# Antibody Fv designs against an actinomycete glyoxalase

The target is a glyoxalase from Actinomycetes, or possibly one domain of it. The site is a group of strands and their neighbouring loops, offering aromatic and aliphatic side chains, polar groups and exposed backbone. All structures and binding outcomes here come from computational prediction, and none is measured in an assay.

Target sequence: MFKTVLTVVEDLAAAKAAWSAILGDPSTDSPYYVGWTDGDHEVGLTPVQDPADKGSVAYWHTSDIDAAMSGVVDAGGSRVKEPQDVGGGRLVAVVADPEGNRIGLIQDPA

Starting Fv: VH: EVQLQQSGAELVRPGASVKLSCTASGFTFTSHWTHWVKQRPEQGLEWIGRIDPSDGSTRYAPKFQDKATITADTSSNTAYLQLSSLTSEDTAVYYCTRAAGFFLGILDYWGQGTTLTVSS VL: DIQMTQTTSSLSASLGDRVTISCRASQDIKKLLNWYQQKPDGTVKLLIYYTSDLESGVPSRFSGSGSGTDYSLTISNLEQEDIATYFCQQGKGADLTFGGGTKVEIK

Numbering runs sequentially along each chain. Binder residues are marked VH or VL, and all others belong to the target.

In the starting model, CDR-H3 lies against target T4, L6, Y32, Y33, V86, R90 and V92. CDR-H1 reaches T37 and G39, CDR-L3 meets the stretch from D85 to G89, and the VL framework touches P31 and Y32.

## VH S31G + A100N

VH S31 in CDR-H1 packs against target T37 and hydrogen-bonds to the G39 backbone, while VH A100 in CDR-H3 only grazes Y32. Engineered into the starting design, S31G + A100N tightens predicted binding, and this becomes the running best.

VH G31 gives up most of the serine's contact, and VH F102 loses its packing on V92. VH N100, however, hydrogen-bonds to Y32 and packs against Y33. An amide reaching tyrosines that alanine hardly meets is a plausible gain, but neither substitution is tested alone.

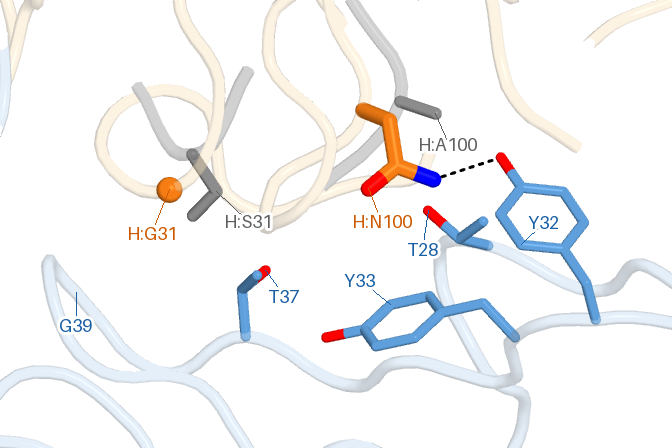
VH S31G + A100N near target Y32, Y33, T37 and G39, with old side chains gray, new ones orange and target residues blue. These views use one predicted model apiece and draw its polar contacts as dashes; some don't hold up in repeat predictions, and the text doesn't count them.

## VH F27Y

VH F27 in CDR-H1 makes only glancing contact with target S27. Following F27Y, the target is predicted to be bound about as well as by the running best, which stays in place.

The tyrosine is just as peripheral, although VH F102 regains V92. The added hydroxyl finds no target partner, which probably explains the indifference.

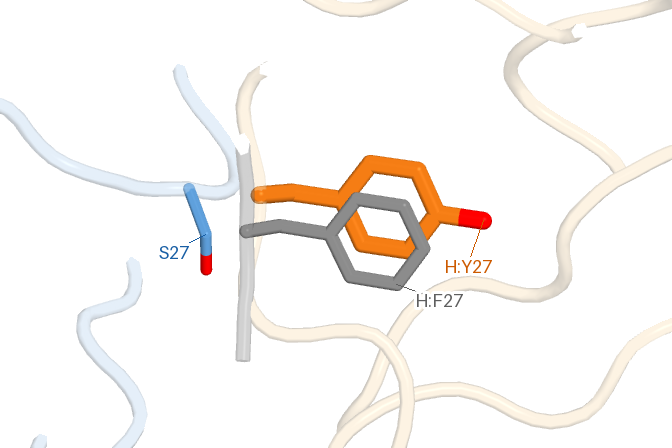
VH F27Y beside target S27.

## VH G31N + F102D

VH G31 skims target T37 and G39. VH F102 in CDR-H3 packs against T4 and Y33, and its backbone hydrogen-bonds to R90. G31N + F102D is predicted to make a far looser binder than the running best and is dropped.

The variant has no reliable modelled pose, so its contacts cannot be read. Putting a carboxylate where a nonpolar ring packs is the likely cost, though VH N31 may contribute.

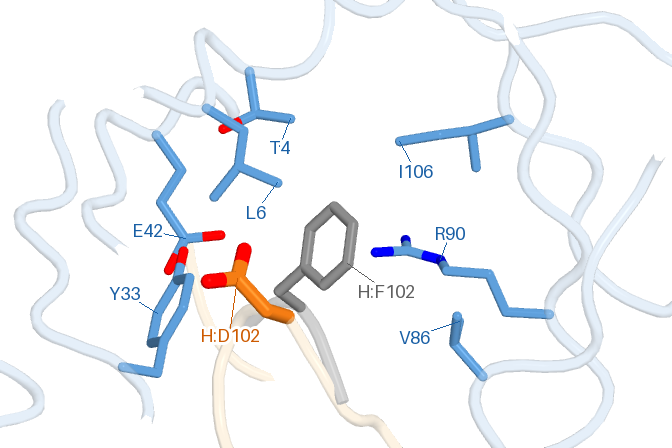
VH F102D, with the variant laid onto the earlier design's pose, among target T4, L6, Y33, E42 and R90.

## VH H32R + L104R

VH H32 in CDR-H1 hydrogen-bonds to target S27, and VH L104 in CDR-H3 packs against R90. With H32R + L104R, the modelled hold on the target loosens sharply, and the pair is discarded.

VH R32 bonds to T28 instead, while VH R98 loses its hydrogen bonds to S27 and T28, and VL S56 its bond to D29. VH R104 still packs against R90 but brings like charges together. Both that repulsion and the disturbed polar network could be responsible.

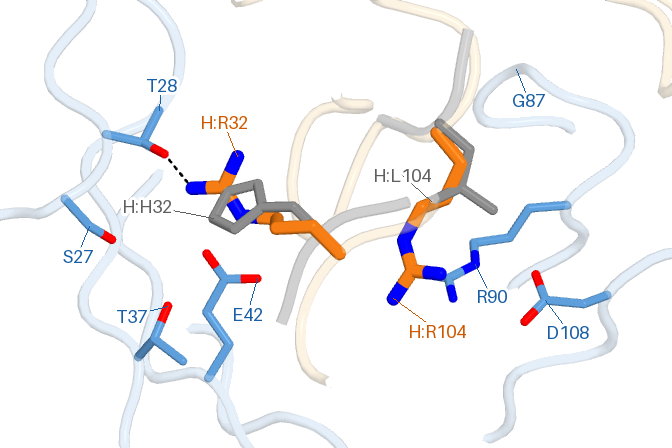
VH H32R + L104R near target S27, T28, R90 and D108.

## VH L104Y

Here the leucine against target R90 changes alone, to tyrosine. In predicted binding, L104Y falls far below the running best, so leucine stays.

The ring still packs against R90, but VL K92 loses its backbone bond to G88, and VL S56 its bond to D29. Since tyrosine is uncharged, repulsion cannot be the only hazard here. A side chain larger than leucine may shift the binder against the neighbouring glycine loop.

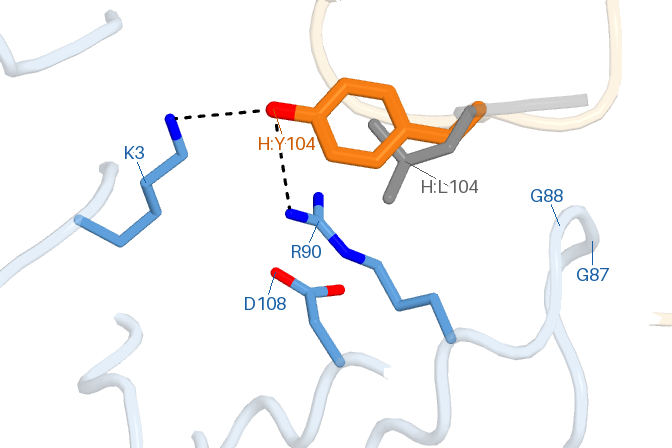
VH L104Y beside target G87, G88, R90 and D108.

## VH R50I

VH R50 in CDR-H2 lightly touches target P109 and A110. Judged against the running best, R50I confers diminished predicted binding and is not kept.

Isoleucine makes no consistent target contact, and the bond from VH R98 to T28 disappears. The contacts explain little, though the arginine may support nearby loops or favor the target's acidic surface.

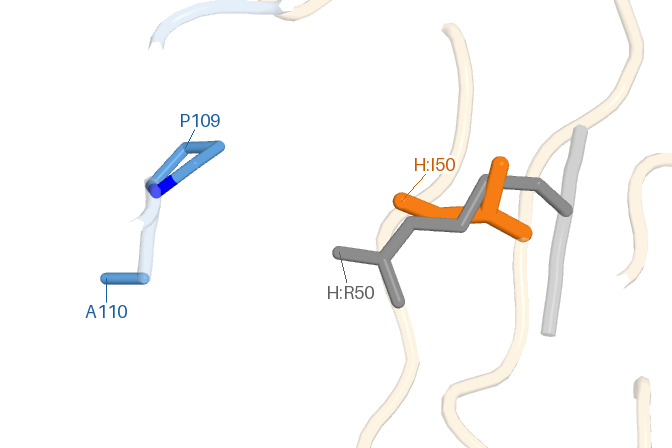
VH R50I near target P109 and A110.

## VL L54F

VL L54 in CDR-L2 just brushes target P31. Introduced into the running best, L54F tightens predicted binding and is carried forward.

The phenylalanine makes only marginal contact with S30 and P31, while VL Y50 gains a hydrogen bond to the V86 backbone. The benefit is probably indirect, perhaps through how CDR-L2 sits.

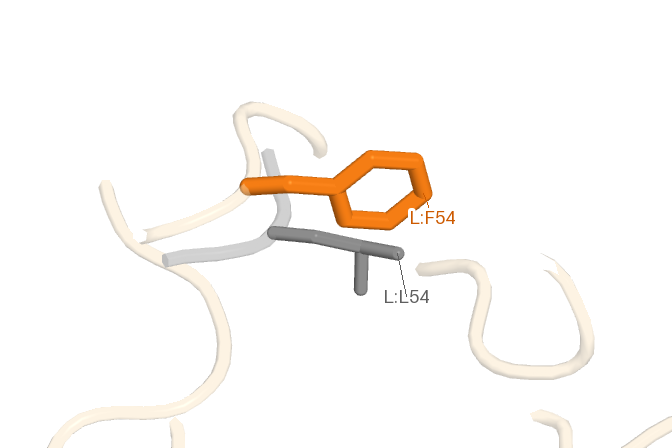
VL L54F, with no target residue close enough to be drawn.

## VH F102W + VL E55A

VH F102 now packs against target T4, L6 and Y33, with backbone bonds to E42 and R90. VL E55 in CDR-L2 grazes S30 and P31. After F102W + E55A, the target is expected to be bound about as well as before, and the running best stands.

Tryptophan extends the packing to Y59, V92 and I106, while VL A55 makes no steady contact. Hydrogen bonds to E42, T37, V86 and D29 are lost. The patch appears to accept a larger aromatic, although gains and losses from the two substitutions may cancel.

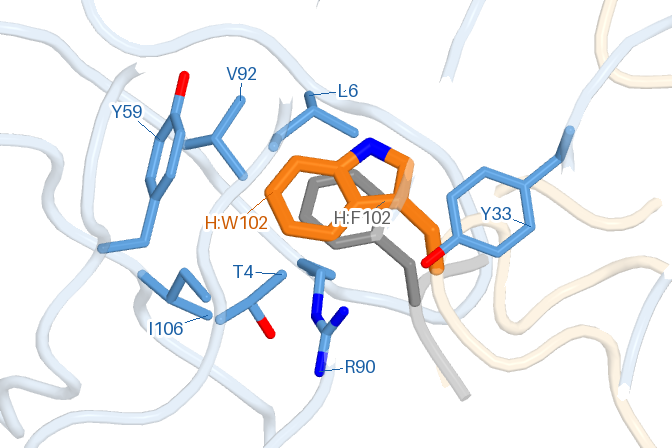
VH F102W among target T4, L6, Y33, Y59, V92 and I106.

## VH L104W + VL L32N

VH L104 rests against target R90, and VL L32 in CDR-L1 against V86. L104W + L32N is predicted to give a much looser binder than the running best and is set aside.

No dependable pose emerges. Crowding by tryptophan would agree with the arginine and tyrosine results at VH 104, but making VL L32 polar could also remove useful packing.

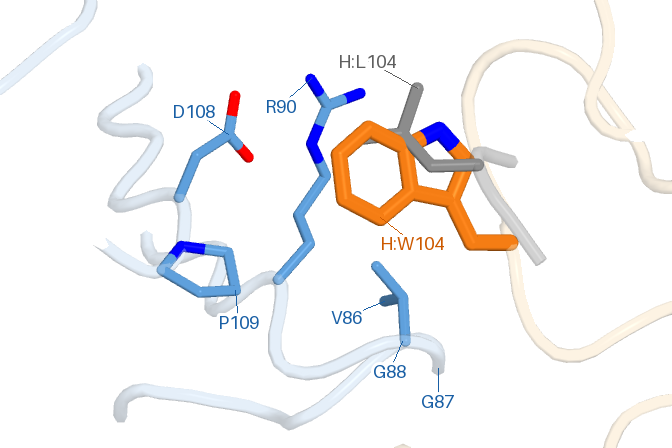
VH L104W near target V86, G87, G88, R90 and D108.

## VH F103N

VH F103 in CDR-H3 packs against target Y32, Y33 and V86. With F103N, the computed hold on the target loosens, so phenylalanine is retained.

Asparagine hydrogen-bonds to the V86 backbone but gives up the ring's packing, and bonds elsewhere to T28, E42 and V86 vanish. The new polar contact apparently cannot replace a broad nonpolar surface.

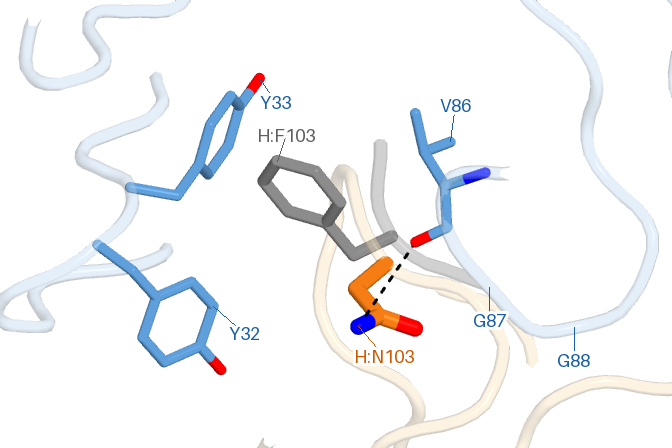
VH F103N beside target Y32, Y33 and V86.

## VL A94Y

VL A94 in CDR-L3 packs against target P109. A94Y underperforms the running best in predicted binding and goes no further.

Tyrosine packs against both G89 and P109, but VL K92 loses its backbone bond to G88, and bonds to E42 and D29 also go. The ring probably hinders the close approach that backbone pairing needs.

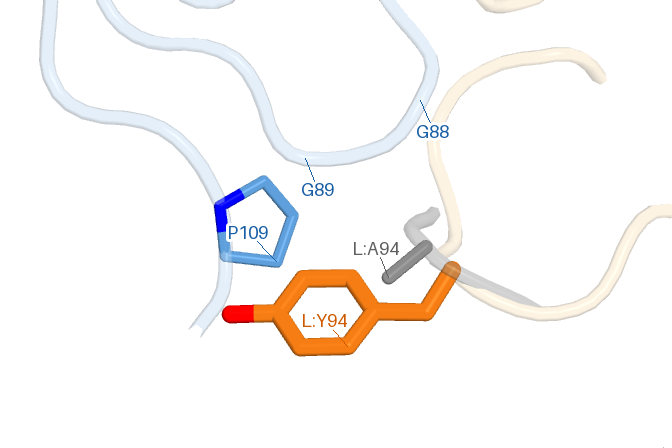
VL A94Y beside target G88, G89 and P109.

## VH F102I

Isoleucine replaces VH F102, the ring against target T4, L6 and Y33. Compared with the running best, F102I greatly diminishes predicted binding and is dropped.

It keeps T4, Y33 and the backbone bond to R90, but loses L6 and the E42 bond. Neighbouring VH F103 also comes off V86. Given that tryptophan is tolerated, this position seems to need the reach and flat face of an aromatic, beyond hydrophobicity alone.

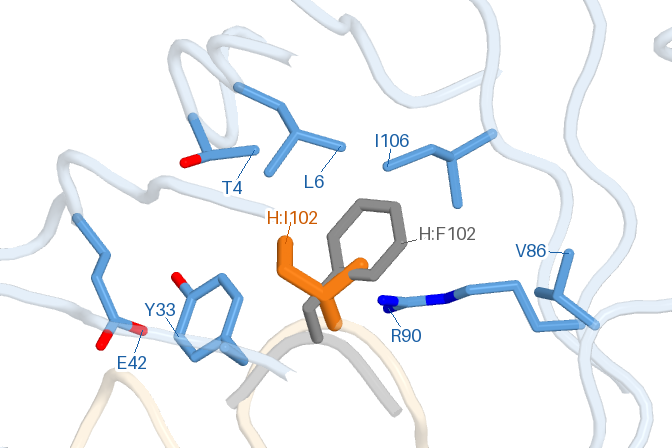
VH F102I among target T4, L6, Y33, E42 and R90.

## VH D108S + VL Y49K

VH D108 in CDR-H3 grazes target T28. Framework residue VL Y49 hydrogen-bonds to S30 and packs against S30 and Y32. Built into the running best, D108S + Y49K loosens predicted binding, and neither is kept.

VH S108 has no steady target contact, and VL K49 retains only Y32. Hydrogen bonds to T37, E42 and D29 are lost. Lysine may be poorly accommodated here, or removing the aspartate may unsettle the base of CDR-H3.

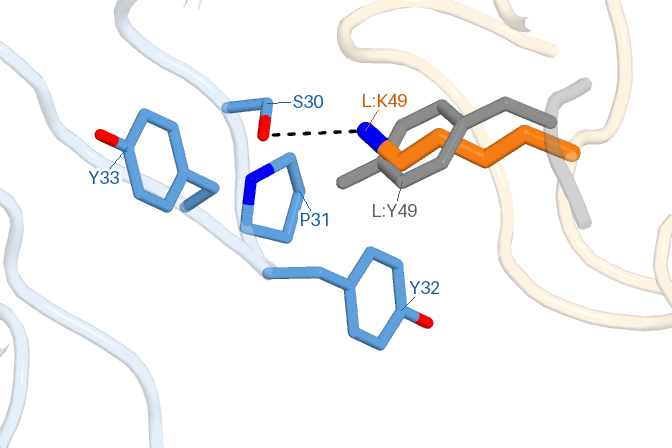
VL Y49K near target S30, P31, Y32 and Y33.

## VL Y49V

VL Y49, against target S30 and Y32, now changes alone to valine. Following Y49V, the target is predicted to be bound far better, making this the running best.

Valine keeps the Y32 packing and gives up S30, while VL Y50 loses its V86 bond. VH I106 now packs against Y32, and VL E55 hydrogen-bonds to it. A compact nonpolar side chain likely lets this target tyrosine settle between VH and VL, which a long, charged lysine may not allow.

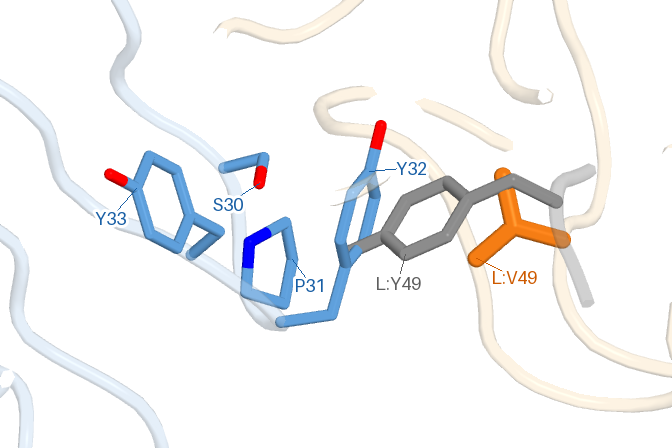
VL Y49V near target S30, P31, Y32 and Y33.

## VH F103A

In the running best, VH F103 packs against target Y33 and V86. F103A makes a looser binder in the prediction and is not adopted.

Alanine hardly reaches V86, and VH I106 loses Y32, although VL L32 picks up V86. As with asparagine, the missing ring is the likely cause.

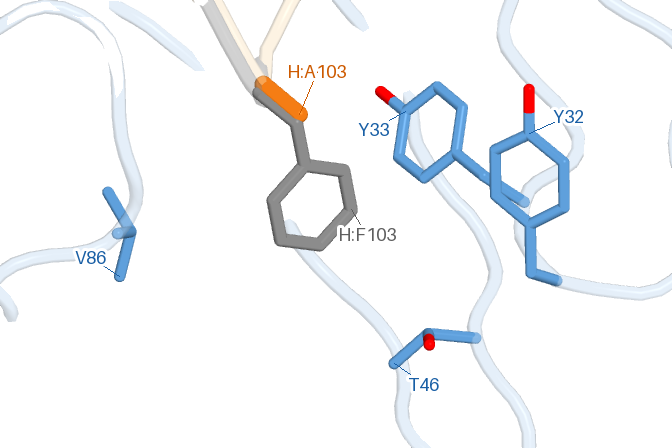
VH F103A near target Y32, Y33 and V86.

## VL A94G

Glycine replaces VL A94, whose methyl group rests on target P109. With A94G, the modelled hold is essentially unchanged, and alanine stays.

Glycine only skims G88, G89 and P109. VL K92 loses its D85 salt bridge and backbone bonds to G88 and G89, but the VL G93 backbone bonds to D85 and G89. CDR-L3 seems to find an alternative pairing of similar value.

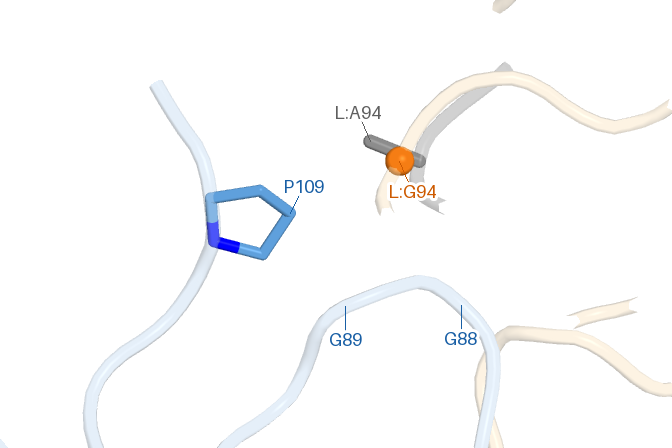
VL A94G beside target G88, G89 and P109.

## VL F54W

VL F54 lies at the interface rim, in slight contact with target P31 and Y32. F54W roughly matches the running best in predicted binding and is not carried forward.

Tryptophan touches the same residues just as lightly, and VL K92 adds packing on D85. The larger ring apparently finds little more target surface to cover.

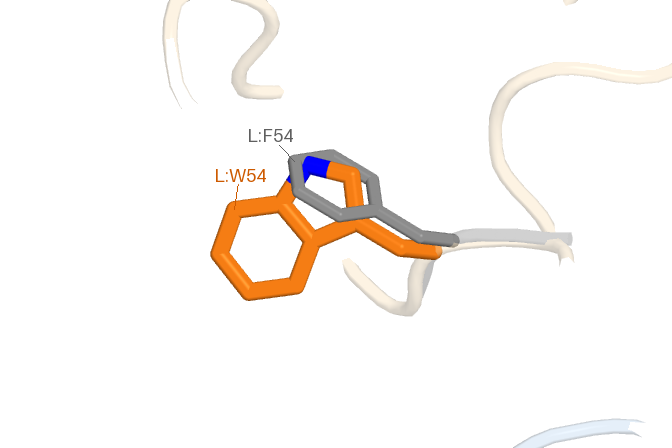
VL F54W, with no target residue near enough to be drawn.

## The resulting design and the target's preferences

The best design overall carries VH S31G + A100N and VL Y49V + L54F. It is predicted to bind far better than the starting Fv, with a confidently modelled interface.

Final Fv: VH: EVQLQQSGAELVRPGASVKLSCTASGFTFTGHWTHWVKQRPEQGLEWIGRIDPSDGSTRYAPKFQDKATITADTSSNTAYLQLSSLTSEDTAVYYCTRANGFFLGILDYWGQGTTLTVSS VL: DIQMTQTTSSLSASLGDRVTISCRASQDIKKLLNWYQQKPDGTVKLLIVYTSDFESGVPSRFSGSGSGTDYSLTISNLEQEDIATYFCQQGKGADLTFGGGTKVEIK

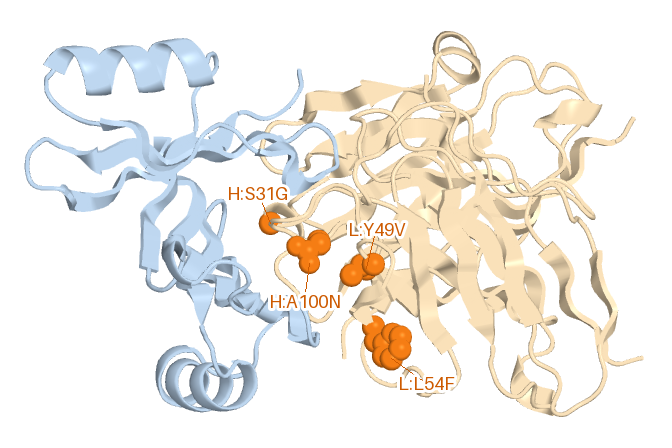
The whole final complex, with the target pale blue, the binder pale orange and side chains that differ from the start as orange spheres.

The predictions favor a nonpolar CDR-H3 tip: an aromatic at VH 102 against target T4, L6 and Y33, phenylalanine at VH 103 against Y33 and V86, and leucine at VH 104 against R90. Around target Y32, they favor compact valine at VL 49, with VH I106 packing and VL E55 hydrogen-bonding alongside. VH N100 against Y33 is favored together with VH G31, as is an aromatic at VL 54, probably for indirect reasons.

Polar contacts frame this core, from VH T28 to target T37, VH R98 to S27 and T28, VH R59 to A110, and VL S56 to D29. CDR-L3 pairs with the backbone of target G88 and G89, where alanine or glycine at VL 94 leaves room.

The predictions disfavor replacing the VH 102 or 103 ring with a smaller or polar side chain, adding bulk at VH 104 or VL 94, and exchanging VH R50 for isoleucine. Positive charge beside target R90 is also suspect.